Tyr40 is the lone aromatic residue in the binding site on the target, glycine cleavage system H protein. Around it lie the nonpolar Val39 and Val62 and a set of acids that includes Asp37, Glu60 and Glu84.

Target sequence: MNHPSELKYASTHEWVRIEGDLVVTGISDHAQDALGDLVYVETPEVGQQITAGEQAGVVESVKTASDIHAPVSGTVVEINANLEDDPDFVNDDPYGKGWIYKIKPDNIADVEQLLSSTAYEAGLKA

The starting design is a 65-residue minibinder that meets this surface with two arginine-rich helices.

Starting sequence: SYYFDSEEEMRAHIRRFERRVAPRLRKLLERRGTYSEETFARHFAEIVARRARGVLARQAARAAQ

Modelled complex:
């Protein structure tokens, strides 16, 4: 399992990377491994206002489905259109090609309230 | 959010979901070497039913508010 230390994590298994004034988010290596091979990724819509912790999307695998929760409040500014045809990017490269959507956060400082990789991994063992 | 104003909107959502899932599921089963009409139909039905249940559950929870 790989959980880069430069990222932040939600207890619901979303990761966050800051890129300029934007938040990029997807699901962690732990989450994609637990789900198995994906067949569908539902993103929020560009322009949608989202609230931290609310359901913003869904991932569907052959074996199960799981909600994707917004890691921070803000406005969706971009979605990864490549996941429409190639949801397996989430399995194969969860932190790179497997990014799911980007948020213009209401308050970028909210990212600092998310879990470090160490804290996130500790929660997996509990 | 999965709130729909009508049963027709809900059905349209499910049809759109089916169109997206079908080619990806087939590609996946072919890559695994397990594709047949039976395995595709079984997994597809399970995935669609699961989605439909999730949509209905969220619709019911919202209506209760």
């Amino acid at each position: 399992m790989n959980h880069p230390s430069e990222l932040k994590y939600a207890s619901t298994h979303e990761w966050v990377r800051i890129e300029g004034d934007l938040v990029v988010t997807g699901i962690s290596d732990h989450a994609q491994d637990a789900l198995g091979d994906l067949v569908y990724v539902e993103t929020p819509e560009v322009g949608q206002q989202i609230t931290a912790g609310e359901q913003a999307g869904v991932v569907e695998s052959v074996k199960t489905a799981s909600d994707i929760h917004a890691p921070v409040s803000g406005t969706v500014v971009e979605i990864n259109a490549n996941l429409e045809d190639d949801p397996d990017f989430v399995n194969d490269d969860p932190y790179g090609k497997g990014w799911i959507y980007k948020i213009k956060p209401d308050n970028i400082a909210d990212v600092e309230q998310l879990l470090s990789s160490t804290a996130y991994e500790a929660g997996l063992k509990a | 959010s999965y709130y729909f104003d009508s049963e027709e909107e809900m059905r349209a959502h499910i049809r759109r979901f089916e169109r997206r899932v079908a080619p990806r599921l087939r590609k996946l089963l072919e890559r695994r070497g397990t594709y047949s009409e039976e395995t595709f139909a079984r997994h597809f039905a399970e995935i669609v039913a699961r989605r439909a249940r999730g949509v209905l559950a969220r619709q019911a929870a919202r209506a209760a508010q």

All structures and binding effects described here are computed predictions, not measurements. Each variant carries mutations in the binder and is compared with its parent, the best design up to that point.

## Variant 1: Leu25Met

With Leu25Met, predicted binding comes out weaker than for the parent. Leu25, on helix 1, grazes target Val39 and Val62, whereas methionine rests against Val62 alone. The longer, more flexible chain may cost more to hold still than that contact repays.

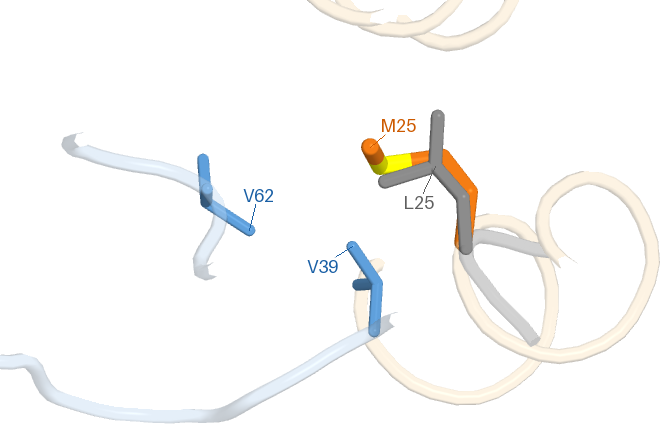
Leu25Met beside target Val39 and Val62, with the old side chain gray, the new one orange and target residues blue. Throughout, dashed lines are the polar contacts of just the one model drawn; the text follows the consensus of the predictions, so the two can differ.

## Variant 2: Arg50Leu

With Arg50Leu, modelled binding suffers badly. Arg50, on helix 2, forms a salt bridge with target Glu60 and hydrogen-bonds to the backbone of Ser61, Val62 and Thr64. A leucine side chain can do neither, which probably explains why the variant has no reliable placement on the target.

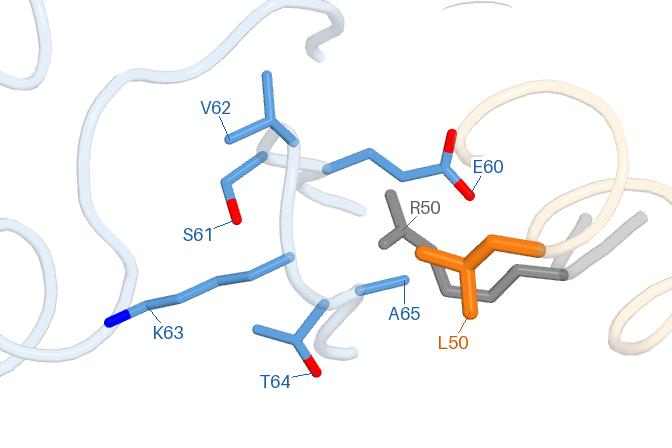
Arg50Leu with target residues Glu60 through Ala65.

## Variant 3: Tyr2Leu, Arg58His

With Tyr2Leu and Arg58His in place, predicted binding rises. In the binder's N-terminal loop, Tyr2 lies against target Val58, while leucine only brushes Glu42. On helix 2, position 58 trades a salt bridge with target Asp67 for a hydrogen bond and packing with Gln55. Binder Arg20 also gains a hydrogen bond to the target's Val41 backbone, though salt bridges to Glu84 and Glu42 are lost. Neither mutation can be credited alone, and both pass into the new parent.

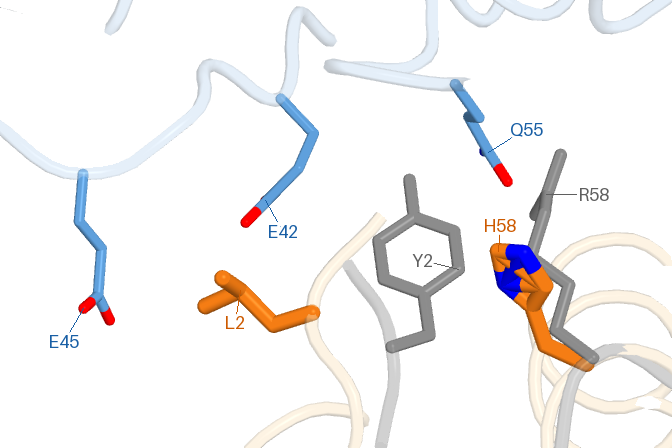
Tyr2Leu and Arg58His near target Glu42, Glu45 and Gln55, with the old binder overlaid on the new pose.

## Variant 4: Phe17Asp, Arg31Asp, Ile47Lys

In the variant carrying Phe17Asp, Arg31Asp and Ile47Lys, the computed interaction is greatly weakened, and no dependable complex emerges. Helix 1 loses the Phe17 ring that covers target Tyr40 and Glu60, and an acid replaces the arginine paired with target Asp37. On helix 2, Lys47 would bring charge near target Val39 and Val62. Any of these could be responsible.

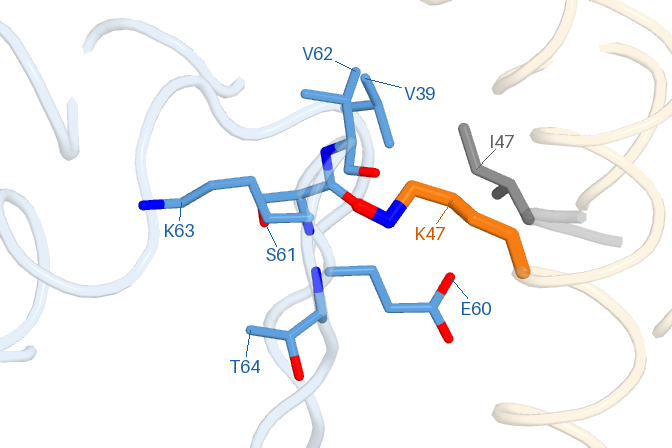
Ile47Lys with target Val39 and Glu60 through Thr64.

## Variant 5: Arg50Leu

The model says Arg50Leu, now made in the updated parent, again weakens the interface severely. Here the arginine pairs with target Glu60 and bonds to the Ser61 and Thr64 backbone, while leucine leaves the binding mode unresolved. The agreement between two backgrounds suggests that these polar contacts anchor helix 2.

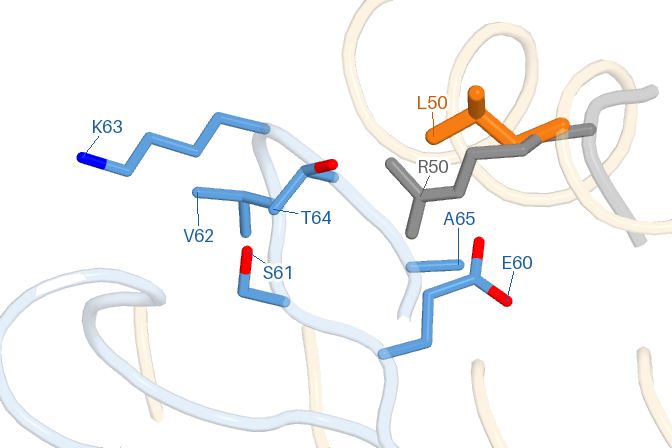
Arg50Leu beside the target segment from Glu60 to Ala65.

## Variant 6: Arg51Ala

With Arg51Ala, computed binding comes out weaker than the parent's. Arg51, on helix 2, only skims target Val58 and Glu60, and alanine keeps a faint contact with Glu60. So small a change explains little, although losing positive charge near an acidic surface may contribute.

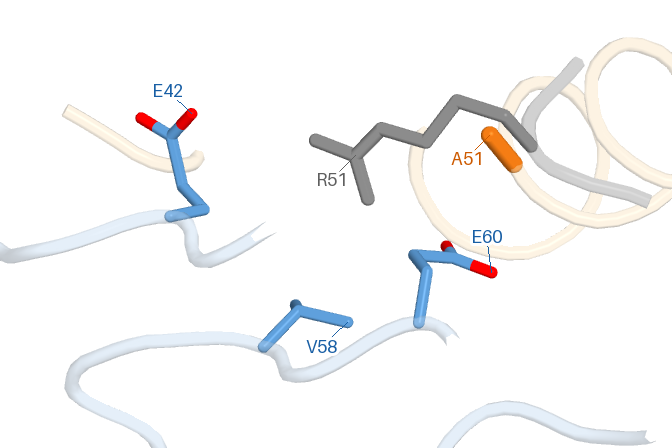
Arg51Ala with target Glu42, Val58 and Glu60.

## Variant 7: Ile47Glu

With Ile47Glu, predicted binding suffers heavily, and the binder's placement becomes uncertain. Ile47 makes only light contact with target Val39, Ser61 and Val62. A carboxylate there would probably be partly shielded from water by the valines and repelled by target Glu60, so even a lightly engaged position can be demanding.

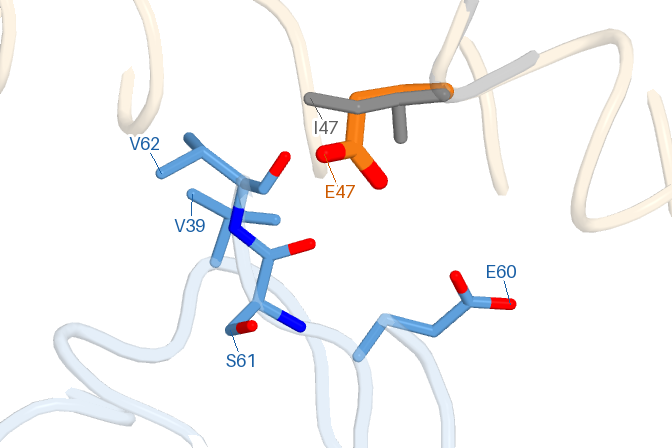
Ile47Glu with target Val39, Glu60, Ser61 and Val62.

## Variant 8: Leu2Val, Arg20Ala, Leu25Val

With Leu2Val, Arg20Ala and Leu25Val in place, modelled binding falls sharply. On helix 1, Ala20 still meets target Tyr40 but lacks arginine's contact with Glu84 and its bond to the Val41 backbone. Binder Val2 stays peripheral, Val25 settles against target Val39, and binder Arg24 loses its bond to the target's Leu38 backbone. Shortening residue 20 is a plausible cause, but it is not tested alone.

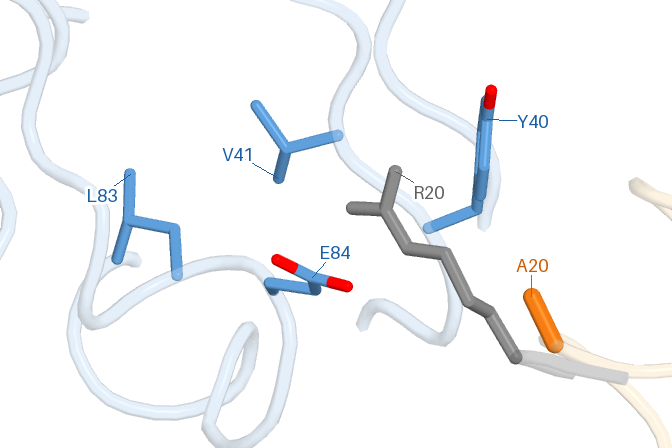
Arg20Ala with target Tyr40, Val41, Leu83 and Glu84.

## Variant 9: Phe17Ile, Arg24Tyr

In the variant with Phe17Ile and Arg24Tyr, the predicted interaction is much weakened. Ile17 still reaches target Tyr40 but no longer Glu60. Further along helix 1, Tyr24 hydrogen-bonds to target Asp88, replacing a salt bridge there and a bond to the Leu38 backbone. Binder Val21 also loses its packing with target Val39, suggesting that the helix sits less snugly.

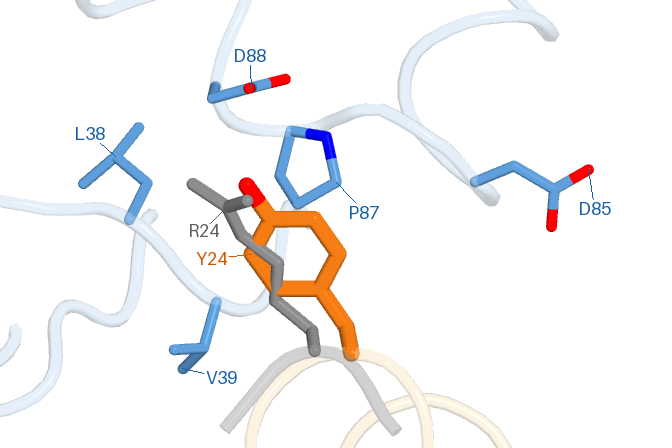
Arg24Tyr with target Leu38, Val39, Asp85, Pro87 and Asp88.

## Variant 10: Ser1Asn, Val21Glu, Arg51Met

The model says Ser1Asn, Val21Glu and Arg51Met together weaken the interface greatly, leaving no trustworthy pose. Binder Ser1 and Arg51 make only glancing contacts in the parent, but Val21, on helix 1, sits against target Val39 and Tyr40. Placing charge on that nonpolar patch is the likeliest cause, although the combination cannot establish it.

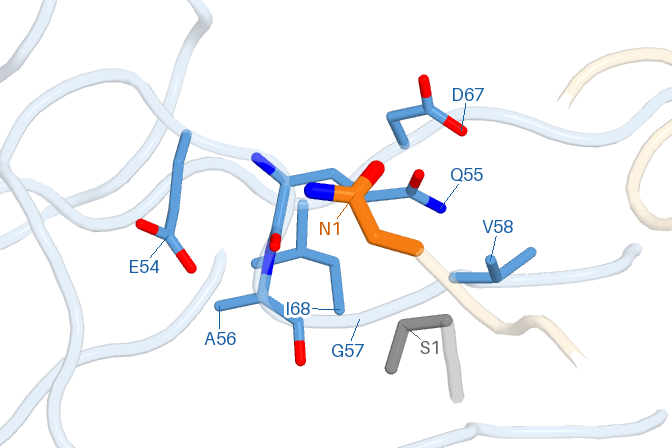
Ser1Asn near target Glu54 through Val58, Asp67 and Ile68, with the variant overlaid on the parent's pose.

## Variant 11: Arg16Val, Arg24Val, Arg50Gln

With Arg16Val, Arg24Val and Arg50Gln, predicted binding comes out weaker than for the parent. Position 16, on helix 1, has no persistent target contact either way. Val24 keeps the packing with target Val39 and Pro87 but loses arginine's polar bonds. Gln50 gives up the salt bridge to target Glu60 yet retains the Ser61 and Thr64 backbone bonds, which may be why the loss is milder than with leucine.

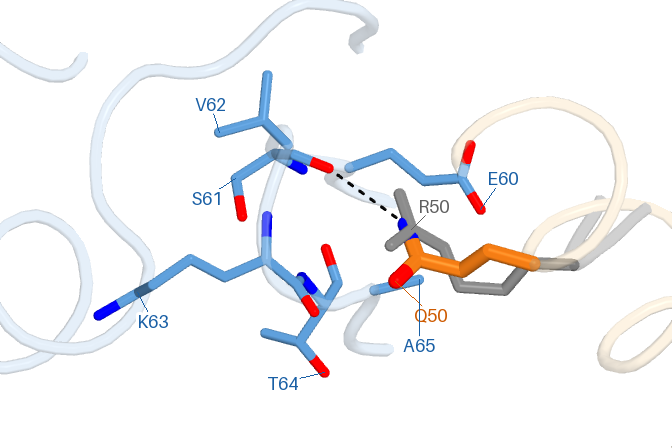
Arg50Gln with target residues Glu60 through Ala65.

## Variant 12: Arg31Asn, Ile47Trp

With Arg31Asn and Ile47Trp, computed binding suffers severely, and the complex is poorly defined. Asparagine cannot keep the salt bridge to target Asp37, and tryptophan may be too bulky for the space beside target Val39 and Val62. The two effects cannot be separated.

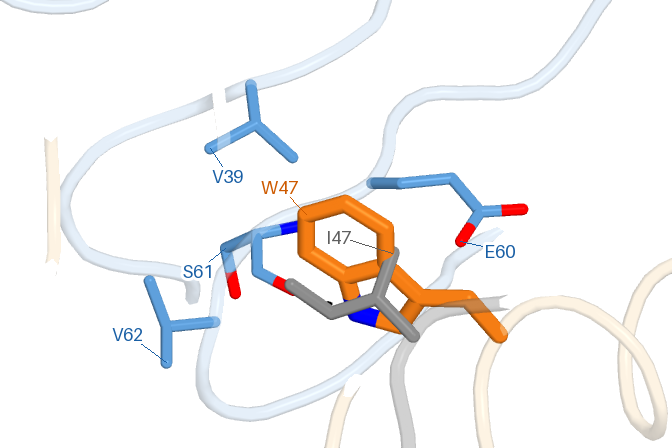
Ile47Trp with target Val39, Glu60, Ser61 and Val62.

## Variant 13: Ser1Leu, Leu25Arg, His58Ser

With Ser1Leu, Leu25Arg and His58Ser in place, expected binding falls steeply, and no convincing pose is found. Binder Ser1 is marginal in the parent, whereas His58 hydrogen-bonds to target Gln55. Arg25 would put a long, charged chain beside target Val39 and Val62, a likely but unproven source of the loss.

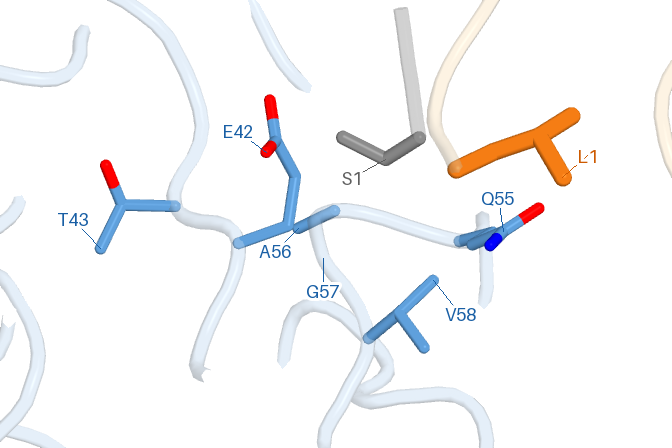
Ser1Leu near target Glu42, Thr43 and Gln55 through Val58, with the variant overlaid on the parent's pose.

## Variant 14: Ser1Val

In the Ser1Val variant, the predicted interaction is preserved at about the parent's level. Serine only brushes target Glu42 and Thr43, while valine bonds to both through its own backbone and rests against Glu45. Binder His58 switches its hydrogen bond from target Gln55 to Asp67. The added terminal contacts bring no clear benefit, and the mutation is not kept.

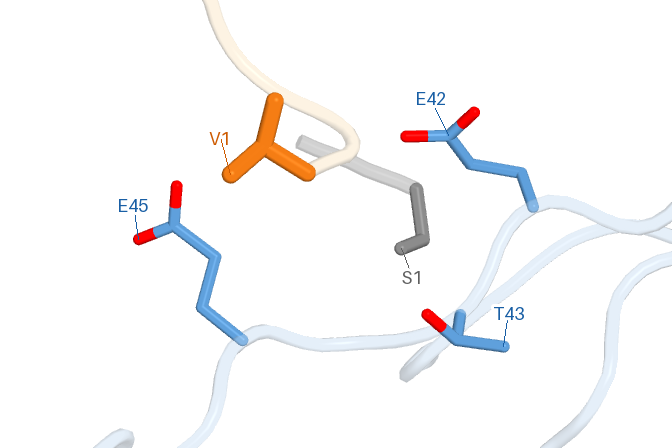
Ser1Val near target Glu42, Thr43 and Glu45, with the old binder overlaid on the new pose.

## Variant 15: Leu25Ile

The model says Leu25Ile weakens the interface. Isoleucine still grazes target Val39 but misses Val62, and binder Arg20 and Arg24 lose their bonds to the target backbone at Val41 and Leu38, with Arg24 turning to Asp85. Branching closer to the backbone may shift how helix 1 sits.

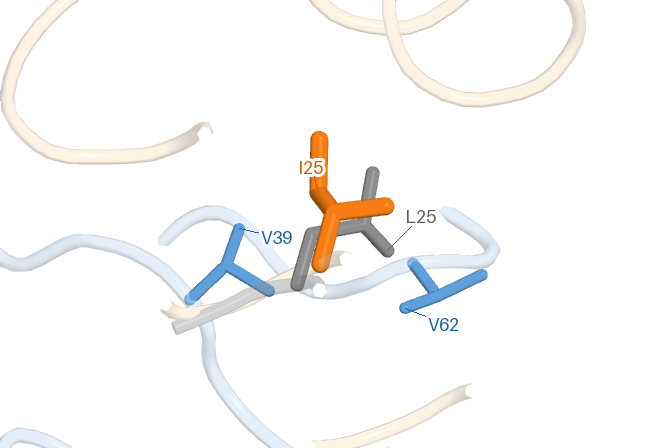
Leu25Ile with target Val39 and Val62.

## Variant 16: Leu28Ile

With Leu28Ile, predicted binding comes out stronger than for the parent. This helix 1 position keeps its contact with target Asp37 and now also reaches Val62, plausibly covering more nonpolar surface. Binder Ser1 gains contacts with target Glu42, Thr43 and Glu45, while hydrogen bonds to target Val41 and Gln55 lapse. The variant becomes the parent.

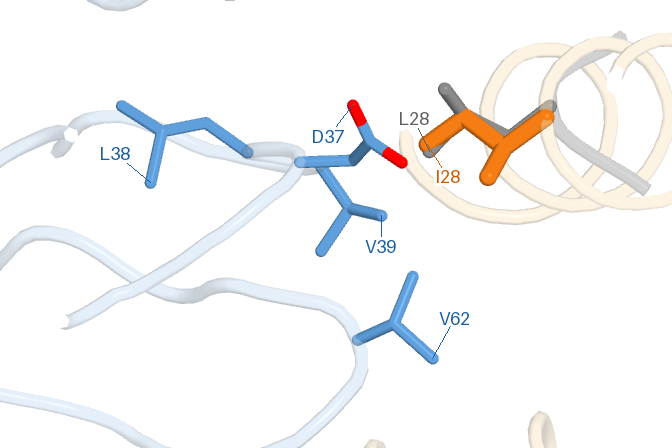
Leu28Ile with target Asp37, Leu38, Val39 and Val62.

## Variant 17: Arg24Glu, Arg51His, His58Arg

With Arg24Glu, Arg51His and His58Arg, modelled binding improves. His51 packs against target Glu60 and hydrogen-bonds to it, where arginine makes only loose contact. Glu24 stays on target Val39 and Pro87 but gives up the bonds to Leu38 and Asp88. Position 58 loses its bond to target Asp67, and binder Arg20 regains its bond to target Val41. His51 offers the clearest chemical rationale, but its share is not isolated, and all three mutations are kept.

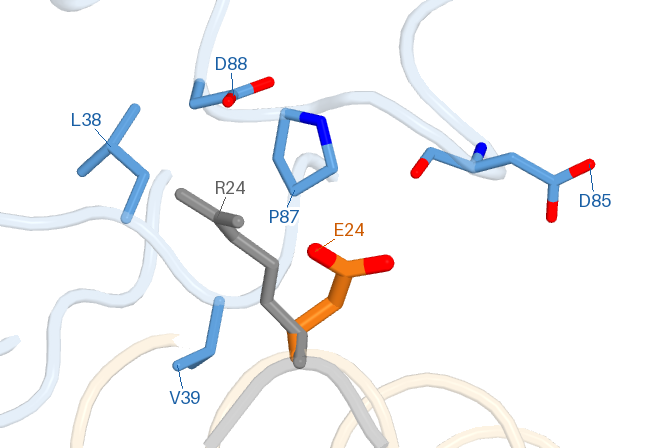
Arg24Glu with target Leu38, Val39, Asp85, Pro87 and Asp88.

## Final design and interface preferences

Variant 17 is the best design overall, with a confidently modelled interface and far stronger predicted binding than the start. It differs from the start by Tyr2Leu, Arg24Glu, Leu28Ile and Arg51His, since position 58 returns to arginine.

Final sequence: SLYFDSEEEMRAHIRRFERRVAPELRKILERRGTYSEETFARHFAEIVARHARGVLARQAARAAQ

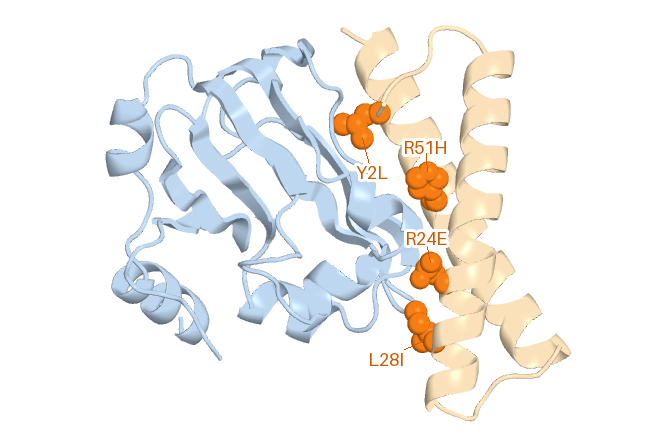
The final complex, with the target pale blue, the binder pale orange and side chains that differ from the start as orange spheres.

The predictions favor a closely fitted nonpolar face over target Val39, Tyr40 and Val62, supplied by binder Phe17, Val21, Leu25, Ile28 and Ile47. Shape matters on this face, as leucine is preferred to isoleucine at position 25 and the reverse holds at 28.

Around it, they favor polar side chains that reach the target's acids and backbone. Binder Arg50 has the strongest support, engaging target Glu60, Ser61 and Thr64. The best design also sets His51 against target Glu60, Arg20 against target Tyr40 and Val41, and Arg31 and Arg32 against target Asp37, although none of these is tested alone. Positive charge is not required everywhere, since Glu24 is accommodated in the final combination.

The predictions argue most clearly against leucine at binder position 50 and an acid at 47, and less strongly against alanine at 51. Combined mutations also suggest avoiding charge at 17, 21 and 25, lysine or a bulky ring at 47, and a short side chain at 20.